Mutating a nanobody against a DUF1987 domain-containing protein

An aspartate stood out on the surface of the target, a DUF1987 domain-containing protein. It sat in a loop just past a short strand, among other acidic residues and close to a helix. The binder was a 124-residue nanobody (VHH). Nothing was measured: every structure and outcome described here came from computational prediction.

Target sequence: MSEDLKIDGTEDSPTIELNAERGEIVISGRSLPEDAFSFYAPVMNWISSYISSPKSESVFIFKLEYFNTASAKQIFKIVGMANDLSKTHKVSVKWYYDEGDRDMLSSGERFSKLTNLPFEYIQN

Starting nanobody: QVQLVESGGSLVQPGGSLRLSCAASGRTSSLKAMGWFRQAPGKEREFVAAILLGYGLTNYADSAKGRFTLSRDNTKNTVYLQMNSLKPDDTAVYYCAALDRYELRLRPEYYKYWGQGTQVTVSS

This is the structural model for those sequences.
């Protein structure tokens, strides 16, 4: 149903790759947009549409080097939508972190504790 | 297929303003992203601004932020680039580009359709 959506990242904004046919939602890079709500709004709209007719299995992939508090709120909403989908479909999360980046690993663990989603933590 | 025609380029003094237009014709219903690139003599074509059609997300190169505004007229299949506070460094040929996928790409090689270019010269 949904078409794919891709947004190239910058030094301050992440790369977004949303693939409906593969059931893959990938957010990577650095997330420091001046207006996190407006930046992520297309992502929220896409996921909402995807969830209305999803694949049997979906994978949410977070490969973030850094994100600020405003972005954390948006990421939390995305994880929440994944969690809601998981009540009826197979959903997993892949959370990447750099060696020694305890803060990034801990952020993934905190999001995981608020859900019933299987998180896989992958060191870069 | 799709033809893009730019207009509005001219000679202006530093600090001046210009409005560029890009009119699309042909199979315009297939277009899902449109944007502007520019090329100064001896330089590679560089990103200025782009919009995801349908989603309304715009993005700007750092050099354009705060000075340029990308907008769209749905009734005419036309995008506009309002350029304010123009500087000599903005002197270039400005090209309209478009894609038939929801992709906001920063590199010119991803774009399928190109206009002929319109010259902007900022000089006293």
């Amino acid at each position: 149903m949904s078409e794919d959506l891709k947004i190239d990242g910058t030094e301050d904004s992440p790369t977004i790759e949303l693939n409906a046919e593969r059931g893959e939602i990938v957010i990577s890079g650095r997330s420091l947009p001046e207006d996190a709500f407006s930046f992520y709004a297309p992502v929220m709209n896409w996921i909402s549409s995807y969830i209305s007719s999803p694949k049997s299995e979906s994978v949410f992939i977070f490969k973030l080097e850094y994100f600020n508090t405003a972005s954390a709120k948006q990421i939390f909403k995305i994880v929440g939508m994944a969690n809601d989908l998981s009540k009826t479909h197979k959903v997993s999360v892949k959370w990447y972190y750099d060696e020694g980046d305890r803060d990034m690993l801990s952020s993934g663990e905190r999001f995981s504790k608020l859900t019933n989603l299987p998180f896989e933590y992958i060191q870069n | 297929q799709v033809q893009l025609v730019e207009s509005g380029g001219s000679l202006v003094q530093p600090g001046g303003s210009l409005r560029l237009s890009c009119a699309a014709s042909g199979r315009t219903s297939s277009l899902k992203a449109m944007g502007w690139f520019r090329q100064a003599p001896g330089k590679e074509r560089e990103f200025v601004a782009a919009i995801l059609l349908g989603y309304g997300l715009t993005n700007y190169a750092d050099s354009a932020k705060g000075r340029f505004t990308l907008s769209r007229d749905n009734t005419k299949n036309t995008v506009y680039l309002q350029m304010n506070s123009l500087k000599p460094d903005d002197t270039a040929v400005y090209y309209c580009a478009a894609l038939d996928r929801y992709e906001l790409r920063l590199r010119p090689e991803y774009y399928k359709y190109w206009g002929q270019g319109t010259q902007v010269t900022v000089s006293s």

Residues were numbered sequentially along each chain, not by an antibody scheme. In the starting model, the binder's CDR3 loop ran along target Lys6, Ile7 and the aspartate, Asp8. CDR2 rested against target Leu5, Ile7 and the helix residue Pro42, while CDR1 reached target Glu3. Each mutant was made from, and compared with, the best design so far, called the parent.

1. The Y102T+R105Y mutant was examined for binding, and the prediction was a large loss relative to the parent. In CDR3, Tyr102 had made a backbone hydrogen bond with target Lys6, and Arg105 a salt bridge with target Asp8, despite lying near the like charge of Lys6. Tyrosine could not replace that ion pair, a plausible cost. However, the mutant could not be placed reliably on the target, so its contacts were unknown.

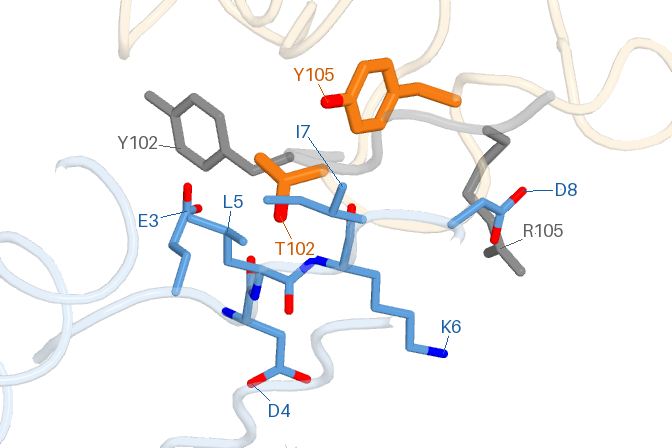
Y102T+R105Y laid onto the parent's pose, with old side chains gray, new ones orange and target residues Glu3 to Asp8 blue. The close-ups each come from a single predicted structure, whose polar contacts are dashed; the text counts only contacts that most of the models share.

2. Set against the parent, L104F+L106G was far inferior in predicted binding. Binder Leu104 had hydrogen-bonded to the backbones of target Lys6 and Asp8 while resting on Ile7, and binder Leu106 had both touched and hydrogen-bonded to Asp8. No dependable binding mode emerged. A bulkier ring may have crowded the strand, or glycine may have loosened CDR3.

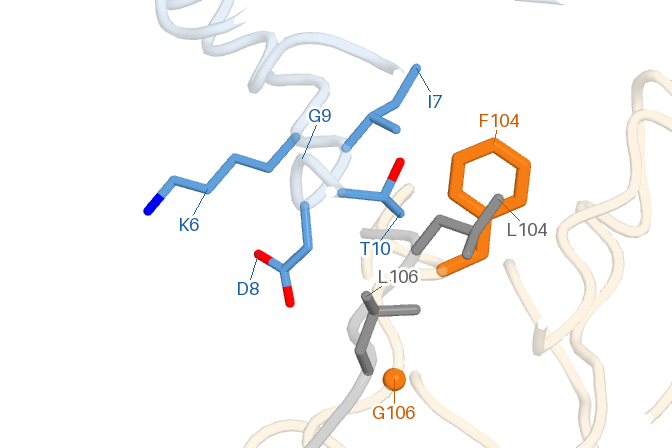
L104F+L106G overlaid on the parent's pose beside target Lys6 to Thr10.

3. Carrying Y55Q+L104F, the binder was severely impaired in modelled binding. Tyr55 in CDR2 had lain against target Leu5 and Pro42, nonpolar surfaces that generally suit a ring better than a polar amide. The new complex was too uncertain to read. Phenylalanine at binder position 104 had appeared in both this loss and the last, making it suspect, although it was never tested alone.

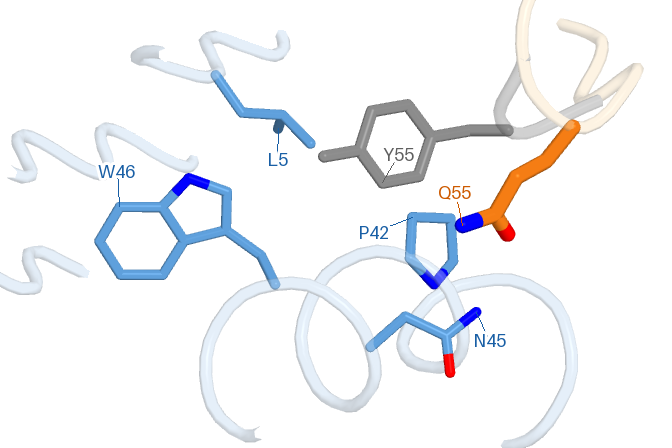
Y55Q on the parent's pose, near target Leu5, Pro42, Asn45 and Trp46.

4. Once Y102M+L104R was introduced, the computed interaction weakened sharply. Both CDR3 positions had paired with the target through their backbones, which methionine and arginine could in principle still do, yet no clear docking remained. One possible reason was that a long, charged arginine fitted poorly where leucine had met hydrophobic target Ile7.

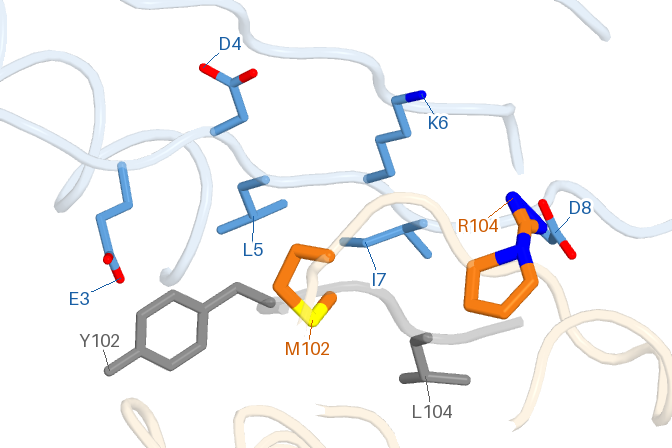
Y102M+L104R superimposed on the parent's pose along target Glu3 to Asp8.

5. The L104H+R105I mutant was expected to lose much of the parent's affinity. Histidine put a polar ring in place of the leucine on target Ile7, and isoleucine removed the charge that had paired with target Asp8. Either could have undermined this stretch of CDR3, and the model gave no trustworthy arrangement to distinguish them.

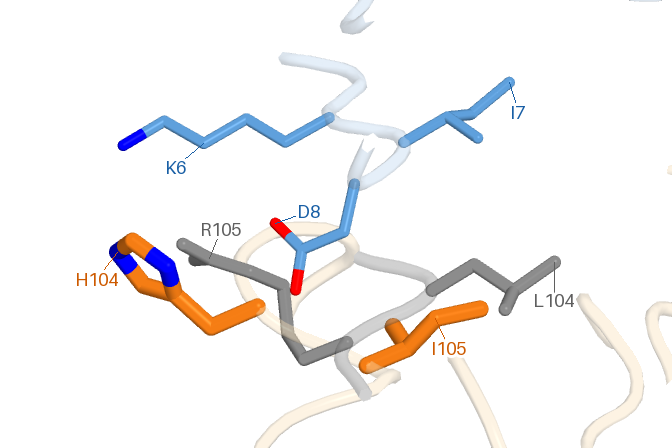
L104H+R105I on the parent's pose, facing target Lys6, Ile7 and Asp8.

6. Predicted binding with L57F+L104Y worsened greatly. Leu57 in CDR2 had touched target Ile7 and Pro42, sharing Ile7 with binder Leu104. Both replacements were larger, flatter and more rigid than leucine. The binder's position became uncertain, suggesting that shape mattered here and that extra nonpolar surface was not enough.

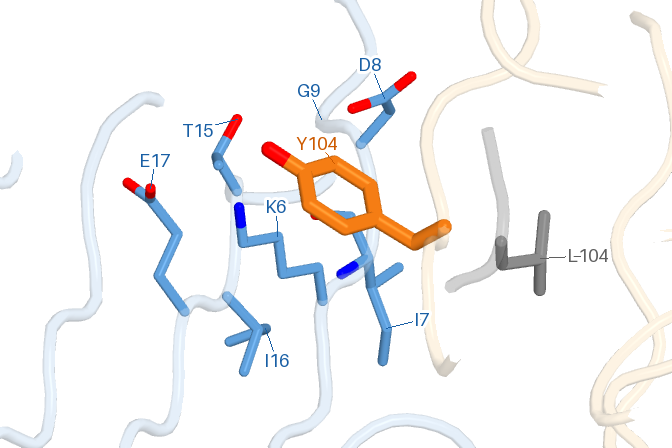
L104Y laid onto the parent's pose near target Lys6 to Gly9 and Thr15 to Glu17.

7. When K32H+E103Q+L106I was examined, the result was a large loss in computed binding. Lys32 in CDR1 had formed a salt bridge with target Glu3, while CDR3's Glu103 and Leu106 had leaned on target Lys6 and Asp8, respectively. The mutations largely neutralized two complementary charges and added branching next to a hydrogen-bonding backbone. Without a credible new complex, their effects could not be separated.

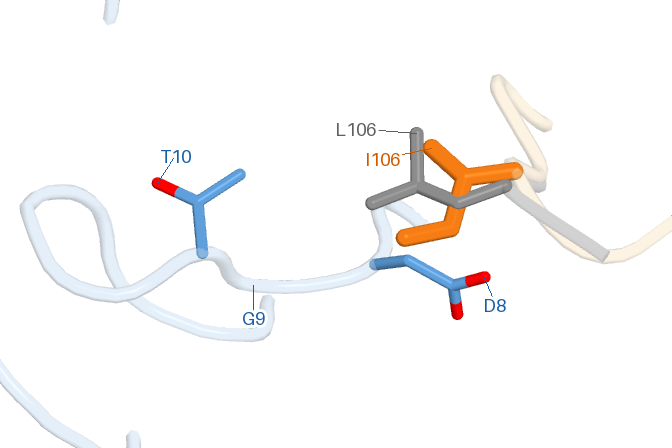
L106I overlaid on the parent's pose beside target Asp8, Gly9 and Thr10.

8. Compared with the parent, K32R+Y102V+L106F proved far inferior in modelled binding. Arginine kept the positive charge facing target Glu3, but valine brought branching beside the backbone bond to target Lys6, and phenylalanine brought a large nonpolar ring to the position bordering target Asp8. The CDR3 changes looked more disruptive chemically, though no reliable structure was available to confirm that.

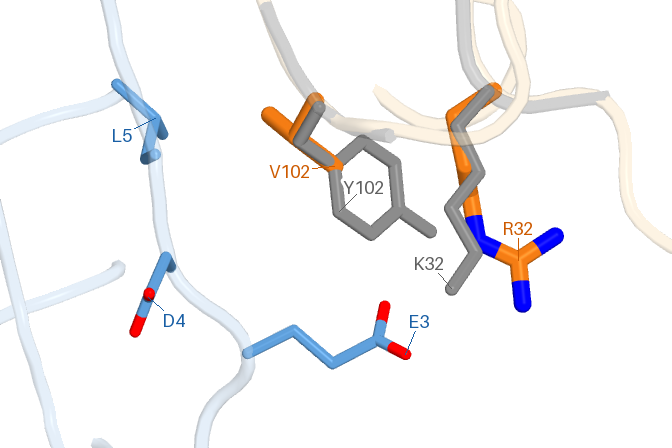
K32R+Y102V on the parent's pose, with target Glu3, Asp4 and Leu5.

9. Carrying Y102D+L106S+K112D, the binder was improved in predicted binding and became the new parent. In CDR3, Ser106 kept the backbone hydrogen bond to target Asp8 and traded leucine's packing for a further hydrogen bond, as suits a hydroxyl beside an aspartate. Binder Asp102 retained the backbone bond to target Lys6 and touched Leu5, whereas binder position 112 made no lasting contact before or after. In CDR2, Asn59 gained a hydrogen bond to the backbone of target Asp8, and Leu52 lost its packing against target Ile7. The new bonds around Asp8 offered an attractive explanation, but no single mutation could be credited.

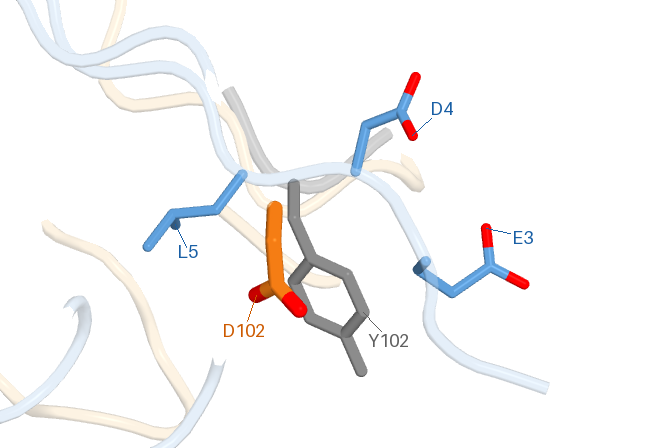
Y102D beside target Glu3, Asp4 and Leu5.

10. Once Y55F+L57P+D102E was introduced, the modelled interaction weakened drastically. In this parent, Tyr55 had rested on target Pro42 and Asn45, and Leu57 on target Phe39 and Pro42, all in the helix. Proline shortened the side chain and constrained the backbone, perhaps distorting CDR2. Removing a hydroxyl and lengthening the acid beside target Leu5 seemed milder, but the mutant had no well-defined placement to inspect.

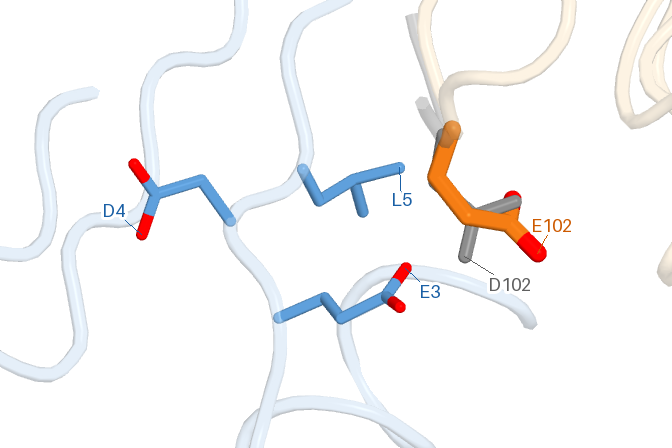
D102E next to target Glu3, Asp4 and Leu5.

11. The Y55F+R107S mutant was predicted to gain affinity, and both mutations were carried forward. Binder Phe55 kept the contacts with target Pro42 and Asn45 and added Ala41, consistent with a plain aromatic ring suiting this largely nonpolar patch. CDR3 position 107 only grazed target Asp8, whether arginine or serine. Since Y55F was tolerated here, the preceding loss more probably involved L57P or D102E.

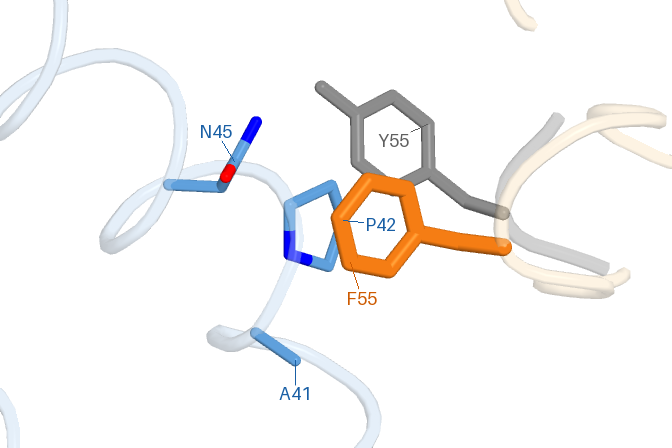
Y55F with target Ala41, Pro42 and Asn45.

12. Computed binding with K32R+A33S+P108A improved, making this mutant the parent. Binder Lys32 had paired with target Glu3, but Arg32 held no steady contact. Neither position 33 in CDR1 nor position 108 in CDR3 engaged the target consistently, before or after. The contacts did not explain the gain.

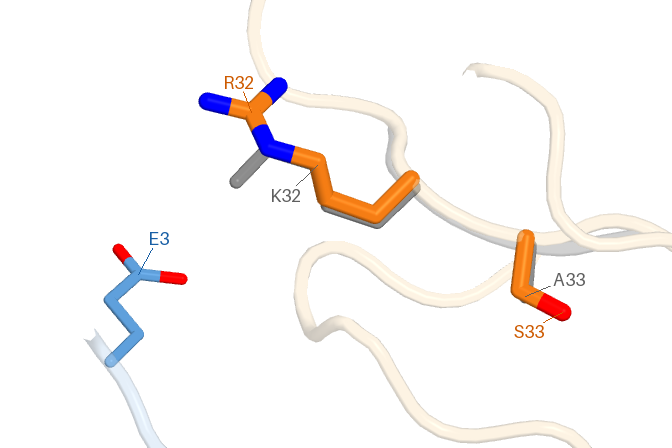
K32R+A33S shown with target Glu3.

13. Binding was examined for N59S+L104H, and the prediction was a steep loss relative to the parent. Binder Asn59 and Leu104 had both hydrogen-bonded to the backbone of target Asp8. Serine may have been too short to reach it, while histidine again replaced the aliphatic partner of target Ile7. The model settled on no convincing complex.

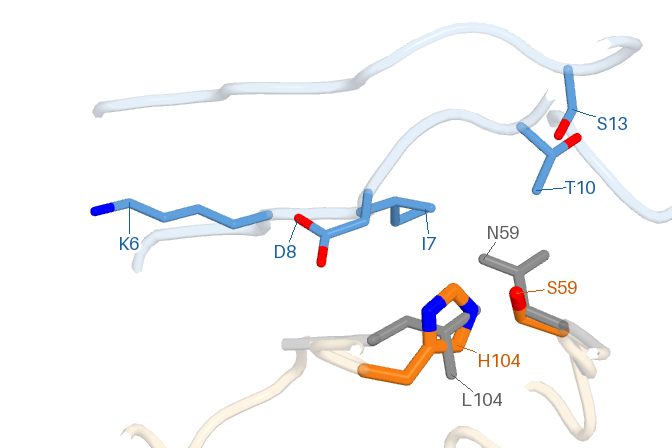
N59S+L104H on the parent's pose, among target Lys6, Ile7, Asp8, Thr10 and Ser13.

14. Set against the parent, L52R+F55P+L57Y was far inferior in expected binding. In CDR2, Leu52 had only brushed target Leu5, Ile7 and Pro42, Phe55 had covered the helix around Pro42, and Leu57 had met target Phe39. The mutations put a charge near nonpolar residues, exchanged the aromatic ring for proline and enlarged the partner of Phe39. Any of these could have explained why the docking became unreliable.

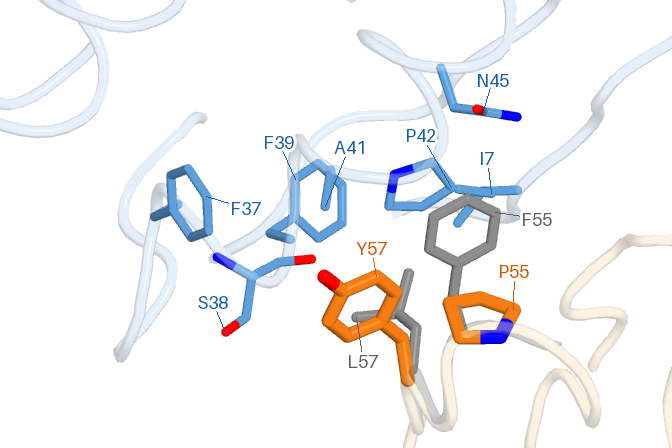
F55P+L57Y laid onto the parent's pose near target Ile7, Phe39, Ala41, Pro42 and Asn45.

15. Carrying L57F+N59D+R105K, the binder was heavily impaired in predicted binding, and its orientation was unresolved. Phenylalanine added bulk where leucine had met target Phe39. Aspartate, unlike asparagine, could not donate a side-chain hydrogen bond to the backbone of target Asp8, and it brought negative charge toward an acidic loop. Lysine preserved the charge for the Asp8 salt bridge but lacked arginine's broad hydrogen-bonding group. Each was a plausible contributor.

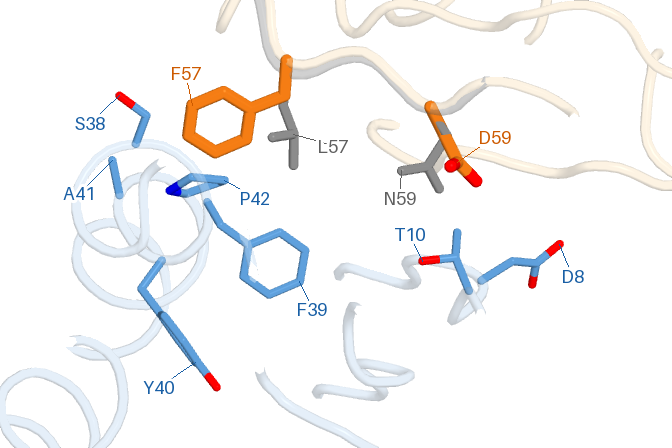
L57F+N59D overlaid on the parent's pose with target Asp8, Thr10 and Ser38 to Pro42.

16. Once G56D+D102Y was introduced, the predicted interaction strengthened, and the mutant replaced the parent. The restored Tyr102 kept its backbone bond to target Lys6 and lay against target Glu3 and Leu5. CDR2 position 56 had no persistent contact in either form. Elsewhere, binder Arg32 and framework Lys65 gained salt bridges to target Glu3 and Asp12, respectively, and binder Leu52 settled against target Pro42. Replacing an acid with a ring near Glu3 may have helped. The result suggested that Asp102 had been a passenger in mutant 9, although the accompanying G56D left that unproven.

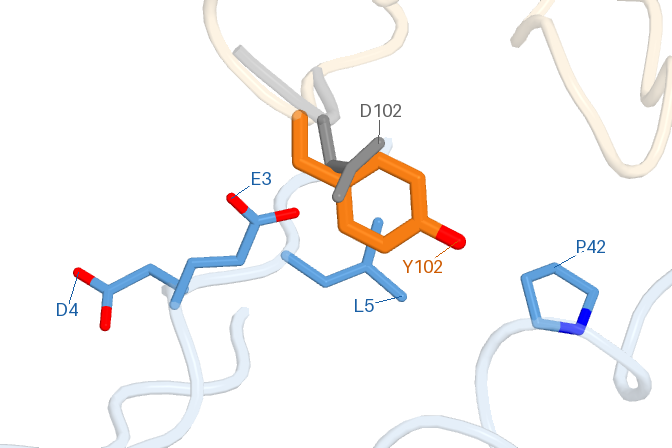
D102Y beside target Glu3, Asp4, Leu5 and Pro42.

17. The Y102P+L104P mutant was expected to lose a great deal of affinity. These CDR3 residues had supplied the backbone pairing with target Lys6 and Asp8. Proline has no amide hydrogen to donate and fits poorly into paired strands, so the mutations probably disrupted that pairing, along with the packing on target Leu5 and Ile7. No reliable complex was obtained.

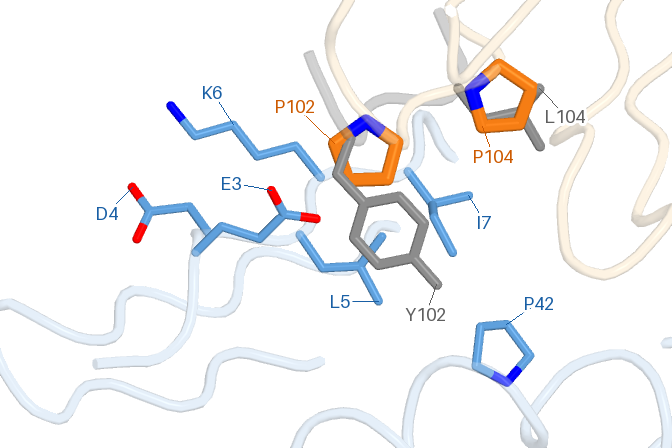
Y102P+L104P on the parent's pose, alongside target Glu3 to Ile7 and Pro42.

The best design was mutant 16, which carried K32R+A33S+Y55F+G56D+L106S+R107S+P108A+K112D relative to the start. Its predicted binding was far better than that of the starting nanobody, and its interface was modelled with confidence.

Final nanobody: QVQLVESGGSLVQPGGSLRLSCAASGRTSSLRSMGWFRQAPGKEREFVAAILLGFDLTNYADSAKGRFTLSRDNTKNTVYLQMNSLKPDDTAVYYCAALDRYELRSSAEYYDYWGQGTQVTVSS

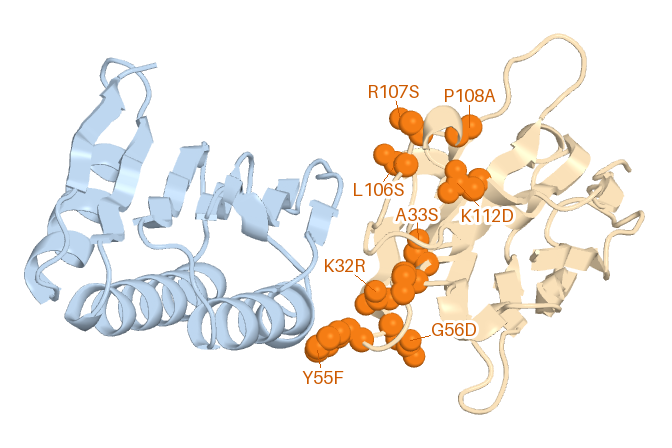
The whole final complex, with the target pale blue, the binder pale orange and side chains that differ from the start as orange spheres.

The predictions favored a binder whose CDR3 paired backbone to backbone with target Lys6 and Asp8 through positions 102 and 104. Leucine at 104, resting on target Ile7, appeared especially important: every mutant that replaced it fared far worse, though each carried another mutation too. Binder position 102 kept its backbone bond as either aspartate or tyrosine, with tyrosine offering more packing. Around target Asp8, the favored binder residues were a positive Arg105, a small hydroxyl-bearing Ser106 and a neutral, hydrogen-bonding Asn59.

Against the target helix, the predictions favored nonpolar CDR2 side chains: phenylalanine at 55 and leucines at 52 and 57. At the edges, binder Arg32 and Lys65 complemented target Glu3 and Asp12. The changes to avoid, judged only from combined mutations, were aromatic or charged residues at binder position 104, larger rings at 57, loss of Asn59 or Arg105, and prolines at the positions facing the strand or helix.